# Fitting a helical minibinder to transketolase

The starting design is a 73-residue helical minibinder that rests against a largely helical surface of bacterial transketolase.

Target sequence: MKDAGFVSATVNQPGIEAQIRGIRENIIRAASTAGEGHIASAFSILDILYVLYHGILRHDPARPQDPQRDRFVLSKGHASLGIYGILAERGFFPKEELNTFASSSGRLGGHPDSRKVPGVEASTGSLGHGMPMAAGMALGLKIRASDSRVVCIVGDGECNEGAVWEAALLAAHHQLGNFTCIVDYNHSGDRALMLGDLSAKFRSFGWETTEIDGHDHEQIRAALEPRGGSVPRAIIANTIKGHGCKEMENNPAWHHKAPKAEELEALLAQLT

Starting binder sequence: NKELKKIARKAFKIYDEEKDLDKVTEYLKKALKKYYEDNDDDDDNDVDELYAYGYIYFGIMPGKREEAEKFFD

Here is the predicted structure of the unmutated complex.
């Protein structure tokens, strides 16, 4: 039975902020246990991942190979803890498995492996070919008349790679309206002036382009709403590397550092 | 996967000779359908049919073919 009104008296329940903080905690603990991991890179995209897996992408953790699923490709594969954290939260595998991150006996490697990890669509490295693979997935879905969509996150550094622009040209040529590329733009504050150039590049390749705050869930959701049509979409997401942990935010000391055991509790206390 | 690599190489040759992506797609629909039907019970590490299209189309650009073939490793 549908309740006819808003139930404001229940708004004190833990919500989205608490769920995301929990994912950040799981990521930090996994990296600390392993002695490695790109936490700051994972945190820059976590809000985007949360929105994708909570209301945008069709997926079923019990059936990770469902033919009608939407596909997500993390082209910046070194941010693997981000995708592992959200997949575990969604139930693709038990959260306890995160404790095996980077273990020689586990399947959660430093970069995602589609043959080993439920919910990972493509095996990608630090500067992988994720965007061409994602464009190919979108083309395959179009050839088979599927209504599934493909979303890819690329790093802003990947946009210096010719393969990204070759994929962009082909996506526009094949009218891949089912394909969205999100650029994780986690540069310094003044890099916002460069977003116009990146947007202009995608537009000149025949893409629709939107610029958003990559930590604003309403902007993320609006940019990702299904629209139909034949034009691929580029979303330039302004993000903060290390977002959600004050010590890590825009701090190069944390770009490649995993927390030591003695640092862990202080970092956890900073999570927002 | 040697068989998927052979399919990719033939698709590249068709493009080089015809310069027509529709001809490549026509070939791929037939070749990939047959490959995946013949290998329906083989679930060890084979590339999903949908992704095979993407990997092959990535390699249509000259200079990227060796890299595209590695996607089938």
């Amino acid at each position: 039975m549908k309740d006819a009104g808003f139930v404001s008296a229940t708004v004190n329940q833990p919500g989205i902020e608490a769920q995301i903080r929990g994912i950040r905690e799981n990521i930090i603990r996994a990296a600390s246990t392993a002695g490695e991991g790109h936490i700051a890179s994972a945190f820059s995209i976590l809000d985007i991942l949360y929105v994708l897996y909570h209301g945008i992408l069709r997926h079923d953790p019990a059936r990770p190979q469902d033919p009608q699923r939407d596909r997500f490709v993390l082209s910046k594969g070194h941010a693997s803890l981000g995708i592992y954290g959200i997949l575990a939260e969604r139930g693709f595998f038990p959260k306890e498995e995160l404790n095996t991150f980077a273990s020689s006996s586990g399947r959660l490697g430093g970069h995602p492996d589609s043959r080993k990890v439920p919910g990972v669509e493509a095996s990608t490295g630090s500067l992988g070919h994720g965007m061409p693979m994602a464009a190919g997935m979108a083309l395959g879905l179009k050839i088979r008349a599927s209504d599934s969509r493909v979303v890819c996150i690329v790093g802003d550094g990947e946009c210096n790679e010719g393969a990204v622009w070759e994929a962009a040209l082909l996506a526009a040529h094949h009218q891949l309206g089912n394909f969205t590329c999100i650029v994780d733009y986690n540069h310094s504050g003044d890099r916002a002036l460069m977003l116009g150039d990146l947007s202009a590049k995608f537009r000149s390749f025949g893409w629709e382009t939107t610029e958003i705050d990559g930590h604003d869930h309403e902007q993320i959701r609006a940019a990702l709403e299904p629209r139909g049509g034949s034009v691929p979409r580029a979303i330039i997401a302004n993000t903060i590397k290390g977002h959600g942990c004050k010590e890590m935010e825009n701090n190069p000391a944390w770009h490649h550092k995993a927390p030591k055991a003695e640092e862990l509790e202080a970092l956890l206390a900073q999570l927002t | 996967n040697k068989e998927l690599k052979k399919i990719a190489r033939k698709a590249f040759k068709i493009y080089d000779e015809e310069k027509d992506l529709d001809k490549v797609t026509e070939y791929l629909k037939k070749a990939l359908k047959k490959y995946y039907e013949d290998n329906d019970d083989d679930d060890d590490n084979d590339v999903d049919e949908l992704y095979a299209y993407g990997y092959i189309y990535f390699g249509i650009m000259p200079g990227k073919r060796e890299e595209a073939e590695k996607f089938f490793d």

The binder's third helix supplies most of the contacts. Its Leu50, Tyr51, Tyr53, Tyr55, Tyr57 and Phe58 lie along the target from His129 to Arg144, and its Glu49 forms a salt bridge with that arginine. From the second helix, binder Lys29 reaches target Ile143, and from the fourth, binder Glu67 hydrogen-bonds to target His129.

All structures and binding effects here are computed estimates that experiments would have to confirm. Each variant makes one change to the parent, meaning the best design so far.

## Around the third helix

Would the K29Y variant be expected to bind the target less well than the starting design?

Result: Yes, it is predicted to bind less well. Binder Lys29 leans against target Ile143, presumably through the hydrocarbon part of its flexible side chain. The tyrosine variant cannot be placed reliably on the target, so there are no new contacts to explain the loss. Lysine stays.

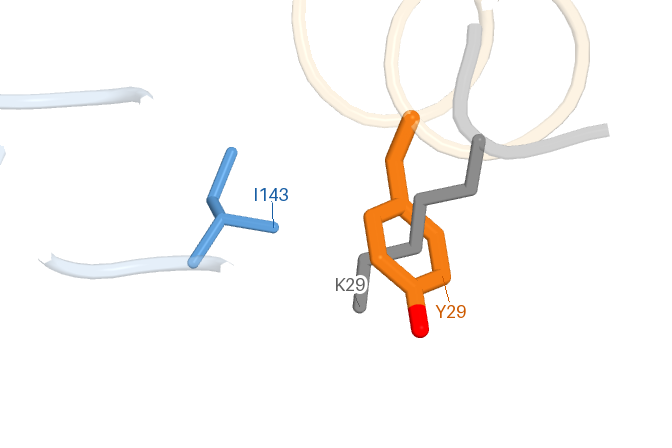
K29Y beside target Ile143, with the old side chain in gray, the new one in orange and the target's residues in blue. These views use one predicted model apiece and draw its polar contacts as dashes; the text follows the consensus of the predictions, so the two can differ.

Is P62A likely to make the binder stickier toward the target?

Result: Yes, it is predicted to be stickier. Binder Pro62, in the third helix, has no lasting target contact, while alanine grazes target His129 and Ala163. The binder also shifts: its Asp22 gains a hydrogen bond to target His173, and its Phe58 and Met61 meet target Met133 and Pro132, respectively. Proline constrains the backbone, so removing it may let the helix settle more favorably. P62A is carried forward.

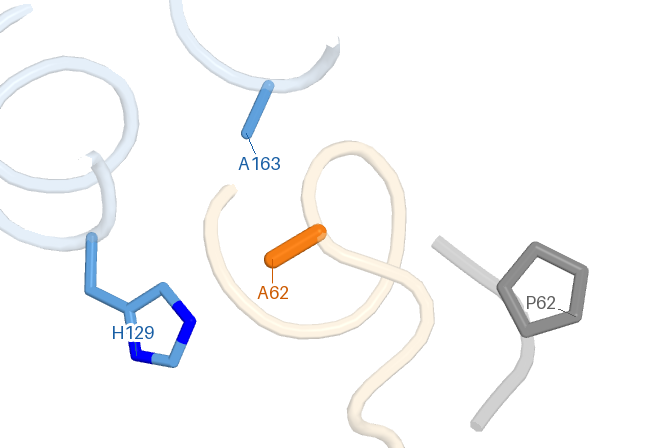
P62A near target His129 and Ala163, with the old binder laid onto the new pose.

Does E67L compromise predicted binding relative to the parent?

Result: No, it roughly matches the parent. In the shifted pose, binder Glu67 on the fourth helix only brushes target His129, and leucine does the same. So light a contact seems to care little whether the side chain is charged or oily. The change is not kept.

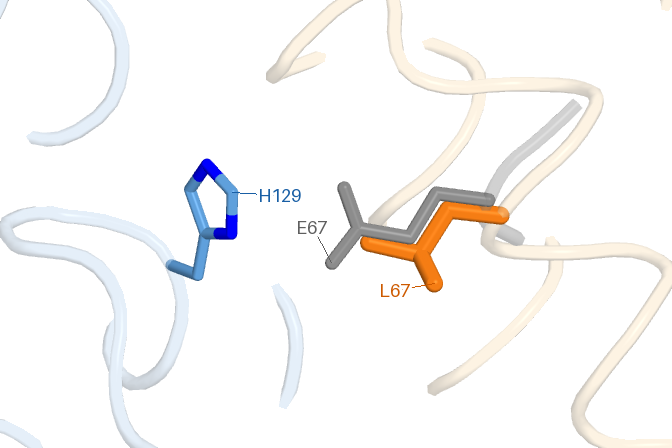
E67L next to target His129.

Would the L50V variant be expected to bind less well than the parent?

Result: No, it is predicted to bind far better. Binder Leu50, early in the third helix, lies against target Gly140, Leu141 and Arg144. Valine keeps target Leu141 and trades the other two for Arg71 and Met137. Nearby, binder Asp48 gains salt bridges to target Arg69 and Arg71, and binder Glu49 nestles against target Arg144. The shorter side chain may let these charged partners draw together while preserving a nonpolar contact. L50V joins P62A in the parent.

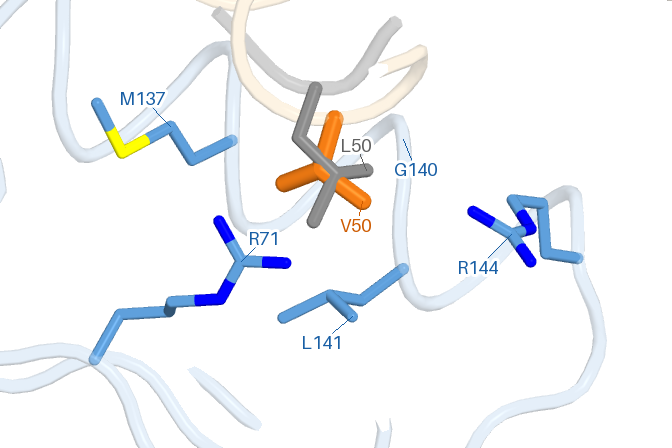
L50V among target Arg71, Met137, Gly140, Leu141 and Arg144.

## Beside the target helix bearing Leu170 and His173

Is D22T likely to make the binder stickier?

Result: No, it is expected to be less sticky. Binder Asp22, on the second helix, hydrogen-bonds to target His173, whereas threonine simply rests against it. Binder Val50 and Tyr55 gain contacts, but binder Glu49 loses its salt bridge to target Arg144, and binder Lys64 and Phe71 let go of target His129 and Met133, respectively. The aspartate's bond may help position the wider interface. Aspartate stays.

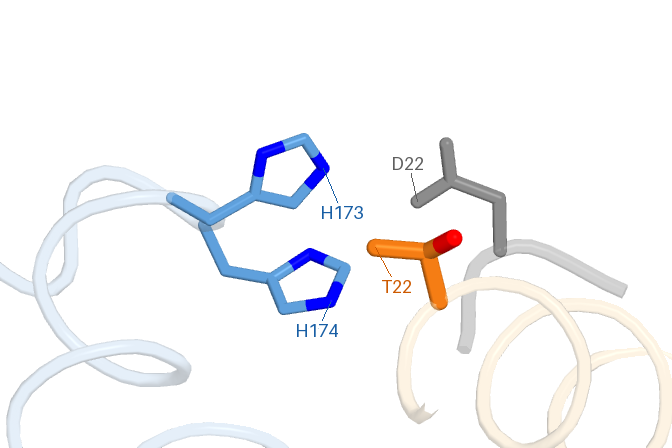
D22T beside target His173 and His174.

Does M61L compromise modelled binding relative to the parent?

Result: No, the two come out about level. Binder Met61, on the third helix, contacts target Pro132, Glu166 and Leu170. Leucine keeps all three and adds target Ala167, while binder Phe58 loses touch with target Pro132. Either medium-sized hydrophobic side chain appears to suit this spot, and the parent keeps methionine.

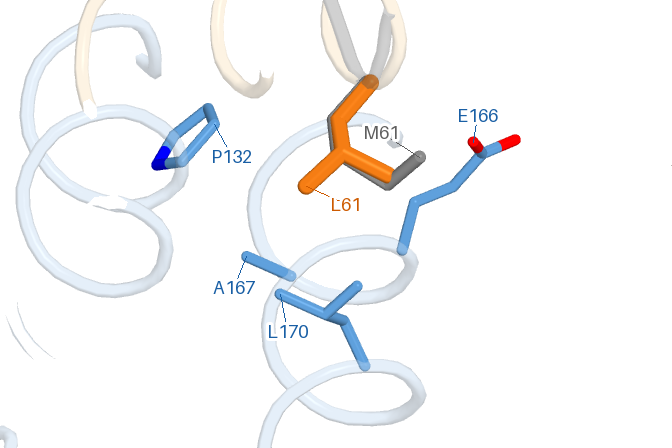
M61L among target Pro132, Glu166, Ala167 and Leu170.

## Along the target helix bearing Met137 and Gly140

Would the Y51T variant be expected to bind less well than the parent?

Result: No, the prediction is for better binding. Binder Tyr51, on the third helix, hydrogen-bonds to target Arg69 and Glu121 and lies against Glu121 and Met137. Threonine keeps the methionine contact and bonds to target Arg71 instead, while binder Tyr55 picks up target Met133. With a hydroxyl and a methyl group, threonine may serve this partly polar, partly oily site with less bulk. The parent now carries P62A, L50V and Y51T.

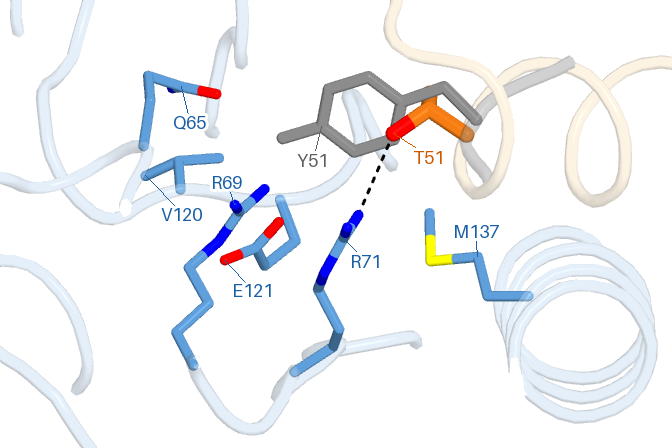
Y51T with nearby target residues, including Arg69, Arg71, Glu121 and Met137.

Is Y53R likely to make the binder stickier?

Result: No, it is predicted to be far less sticky. Binder Tyr53 covers target Gly140 and Ile143. Arginine leaves both for target Leu139, and binder Met61 adds a contact with target Ala167. A glycine leaves an open patch on a helix where a ring can lie, and a flexible, charged side chain is probably a poor substitute there. Tyrosine stays.

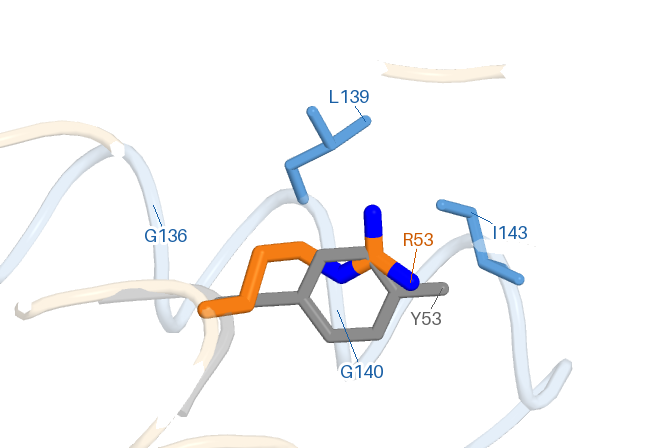
Y53R beside target Gly136, Leu139, Gly140 and Ile143.

Does G54F compromise predicted binding relative to the parent?

Result: Yes, severely. Binder Gly54, in the middle of the third helix, lightly touches target Pro132, Met133, Gly136 and Met137. With phenylalanine, no dependable bound arrangement emerges. The likely reason is that the two helices pass too closely to admit a ring, so light contact need not mean spare room. Glycine stays.

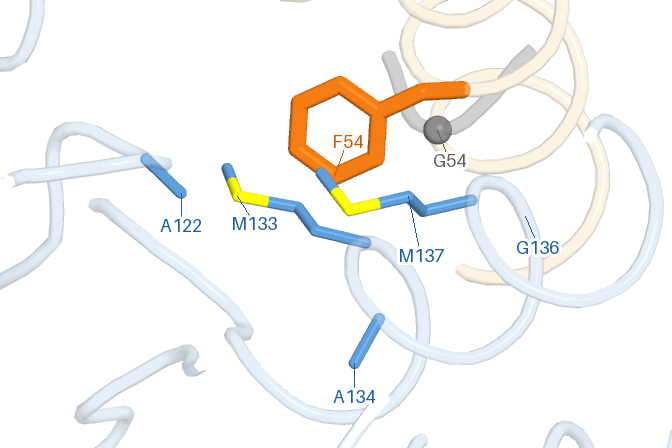
G54F facing target Ala122, Met133, Ala134, Gly136 and Met137.

## Where the binder's loops meet the target

Would the D48N variant be expected to bind less well than the parent?

Result: Yes, its computed binding is weaker. Binder Asp48, in the loop before the third helix, forms salt bridges with target Arg69 and Arg71. Asparagine hydrogen-bonds to target Gln65 instead, and binder Val50 and Thr51 both lose hold of target Arg71. New contacts from binder Tyr55 and Phe71 to target Ser123 apparently do not compensate. Since asparagine is similar in size but neutral, the negative charge is probably what matters. Aspartate stays.

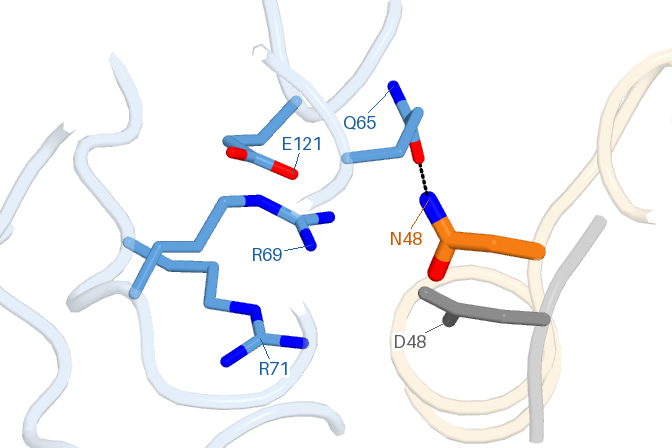
D48N among target Gln65, Arg69, Arg71 and Glu121.

Is D73V likely to make the binder stickier?

Result: No, predicted binding is essentially unchanged. Asp73, at the binder's C-terminus, hydrogen-bonds through its backbone to target Arg115. Valine leans on that arginine instead, as binder Asp46 now does, while binder Phe71 loses its own backbone bond to it. The exchange of hydrogen bonds for packing seems about even, and the change is not kept.

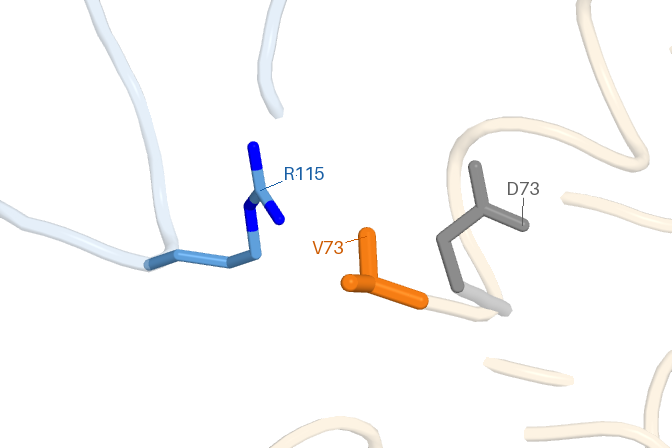
D73V next to target Arg115.

## Across the contact face of the third helix

Does A62Y compromise modelled binding relative to the parent?

Result: Yes, it does. Binder Ala62 only skims target Ala163. Tyrosine presses against target His129 and Ala163 and hydrogen-bonds to the backbone of target Leu127, but binder Phe58 loses target Pro132. The ring may disturb the helix's seating despite its added contacts. Alanine, which stays, outperforms both proline and tyrosine, suggesting a preference for a small, helix-friendly residue.

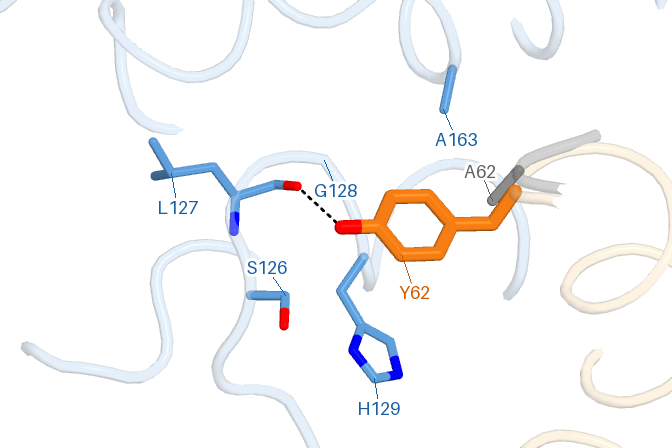
A62Y near target Ser126, Leu127, Gly128, His129 and Ala163.

Would the V50K variant be expected to bind less well than the parent?

Result: Yes, it is predicted to bind far less well. Binder Val50 fits against target Arg71, Met137 and Leu141, while the lysine variant's placement is too uncertain to describe. A long, positive side chain is plausibly unwelcome between nonpolar residues and an arginine. Together with valine's advantage over leucine, this points to a compact, hydrophobic fit. Valine stays.

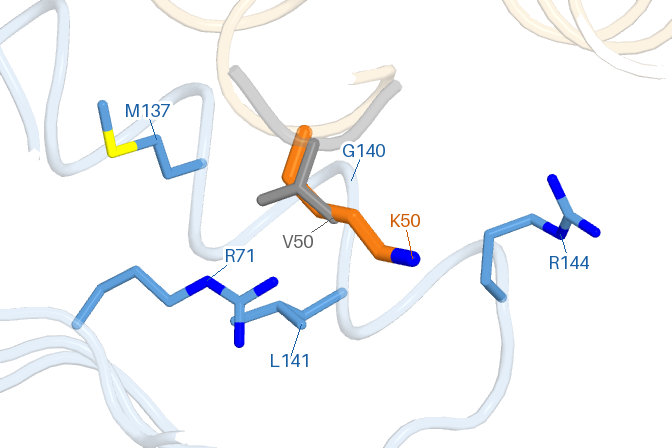
V50K among target Arg71, Met137, Gly140, Leu141 and Arg144.

Is Y53F likely to make the binder stickier?

Result: No, it is expected to be about as sticky. Phenylalanine covers target Gly140 and Ile143 just as binder Tyr53 does. Set beside the large loss with arginine, this suggests that the ring does the work and the hydroxyl is dispensable. The parent keeps tyrosine.

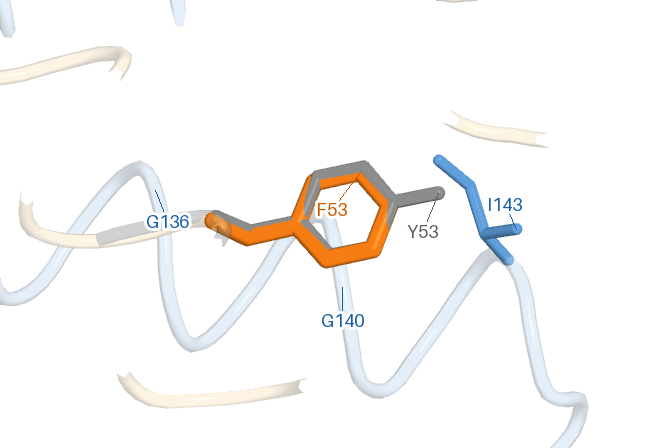
Y53F beside target Gly136, Gly140 and Ile143.

Does Y57R compromise predicted binding relative to the parent?

Result: Yes, by a wide margin. Binder Tyr57 spans target Gly136, Leu139 and Leu170. Arginine retains the first and last but loses target Leu139. It probably covers this nonpolar patch less well, and it brings a charge that is costly to shield from water. Tyrosine stays.

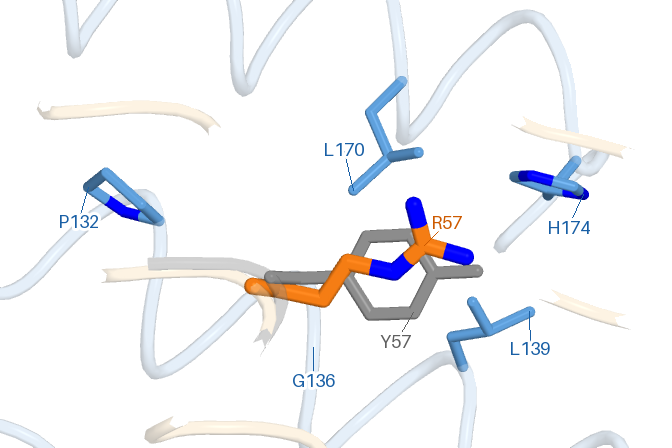
Y57R among target Pro132, Gly136, Leu139, Leu170 and His174.

Would the F58Y variant be expected to bind less well than the parent?

Result: No, it is predicted to bind about as well. Binder Phe58 sits against target His129, Pro132 and Met133. Tyrosine preserves these contacts and adds a hydrogen bond to the histidine, which may merely repay the cost of taking its hydroxyl out of water. The parent keeps phenylalanine.

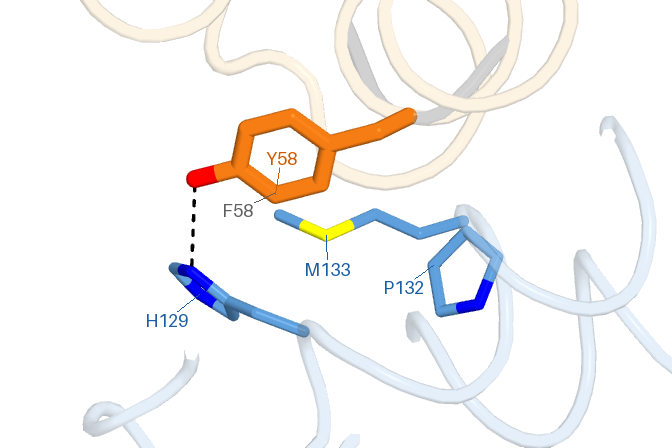
F58Y against target His129, Pro132 and Met133.

## The interface as a whole

The best design carries L50V, Y51T and P62A. It is predicted to bind far better than the starting design, and its interface is modelled with confidence.

Best binder sequence: NKELKKIARKAFKIYDEEKDLDKVTEYLKKALKKYYEDNDDDDDNDVDEVTAYGYIYFGIMAGKREEAEKFFD

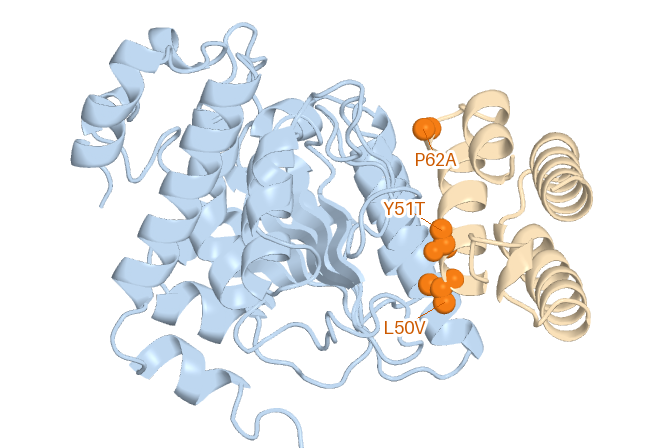
The whole final complex, with the target in pale blue, the binder in pale orange and the side chains changed by L50V, Y51T and P62A as orange spheres.

The predictions favor a binder helix that combines compact residues with aromatic rings. The compact ones are binder Val50 against target Met137 and Leu141, binder Thr51 bonded to target Arg71, binder Gly54 where the helices meet, and binder Ala62 near target Ala163. Rings suit binder position 53 over target Gly140 and Ile143, position 57 against target Leu139 and Leu170, and position 58 beside target His129, Pro132 and Met133. Tyrosine and phenylalanine serve about equally at binder positions 53 and 58, as do methionine and leucine at 61.

Around this core, the predictions favor a negative charge at binder position 48 for target Arg69 and Arg71, binder Asp22 for target His173, and lysine over tyrosine at binder position 29. Binder positions 67 and 73 tolerate the nonpolar replacements tried. The things to avoid on the binder are bulk at 54 or 62, proline at 62, loss of the aspartates at 22 or 48, and long, positively charged side chains at 50, 53 or 57.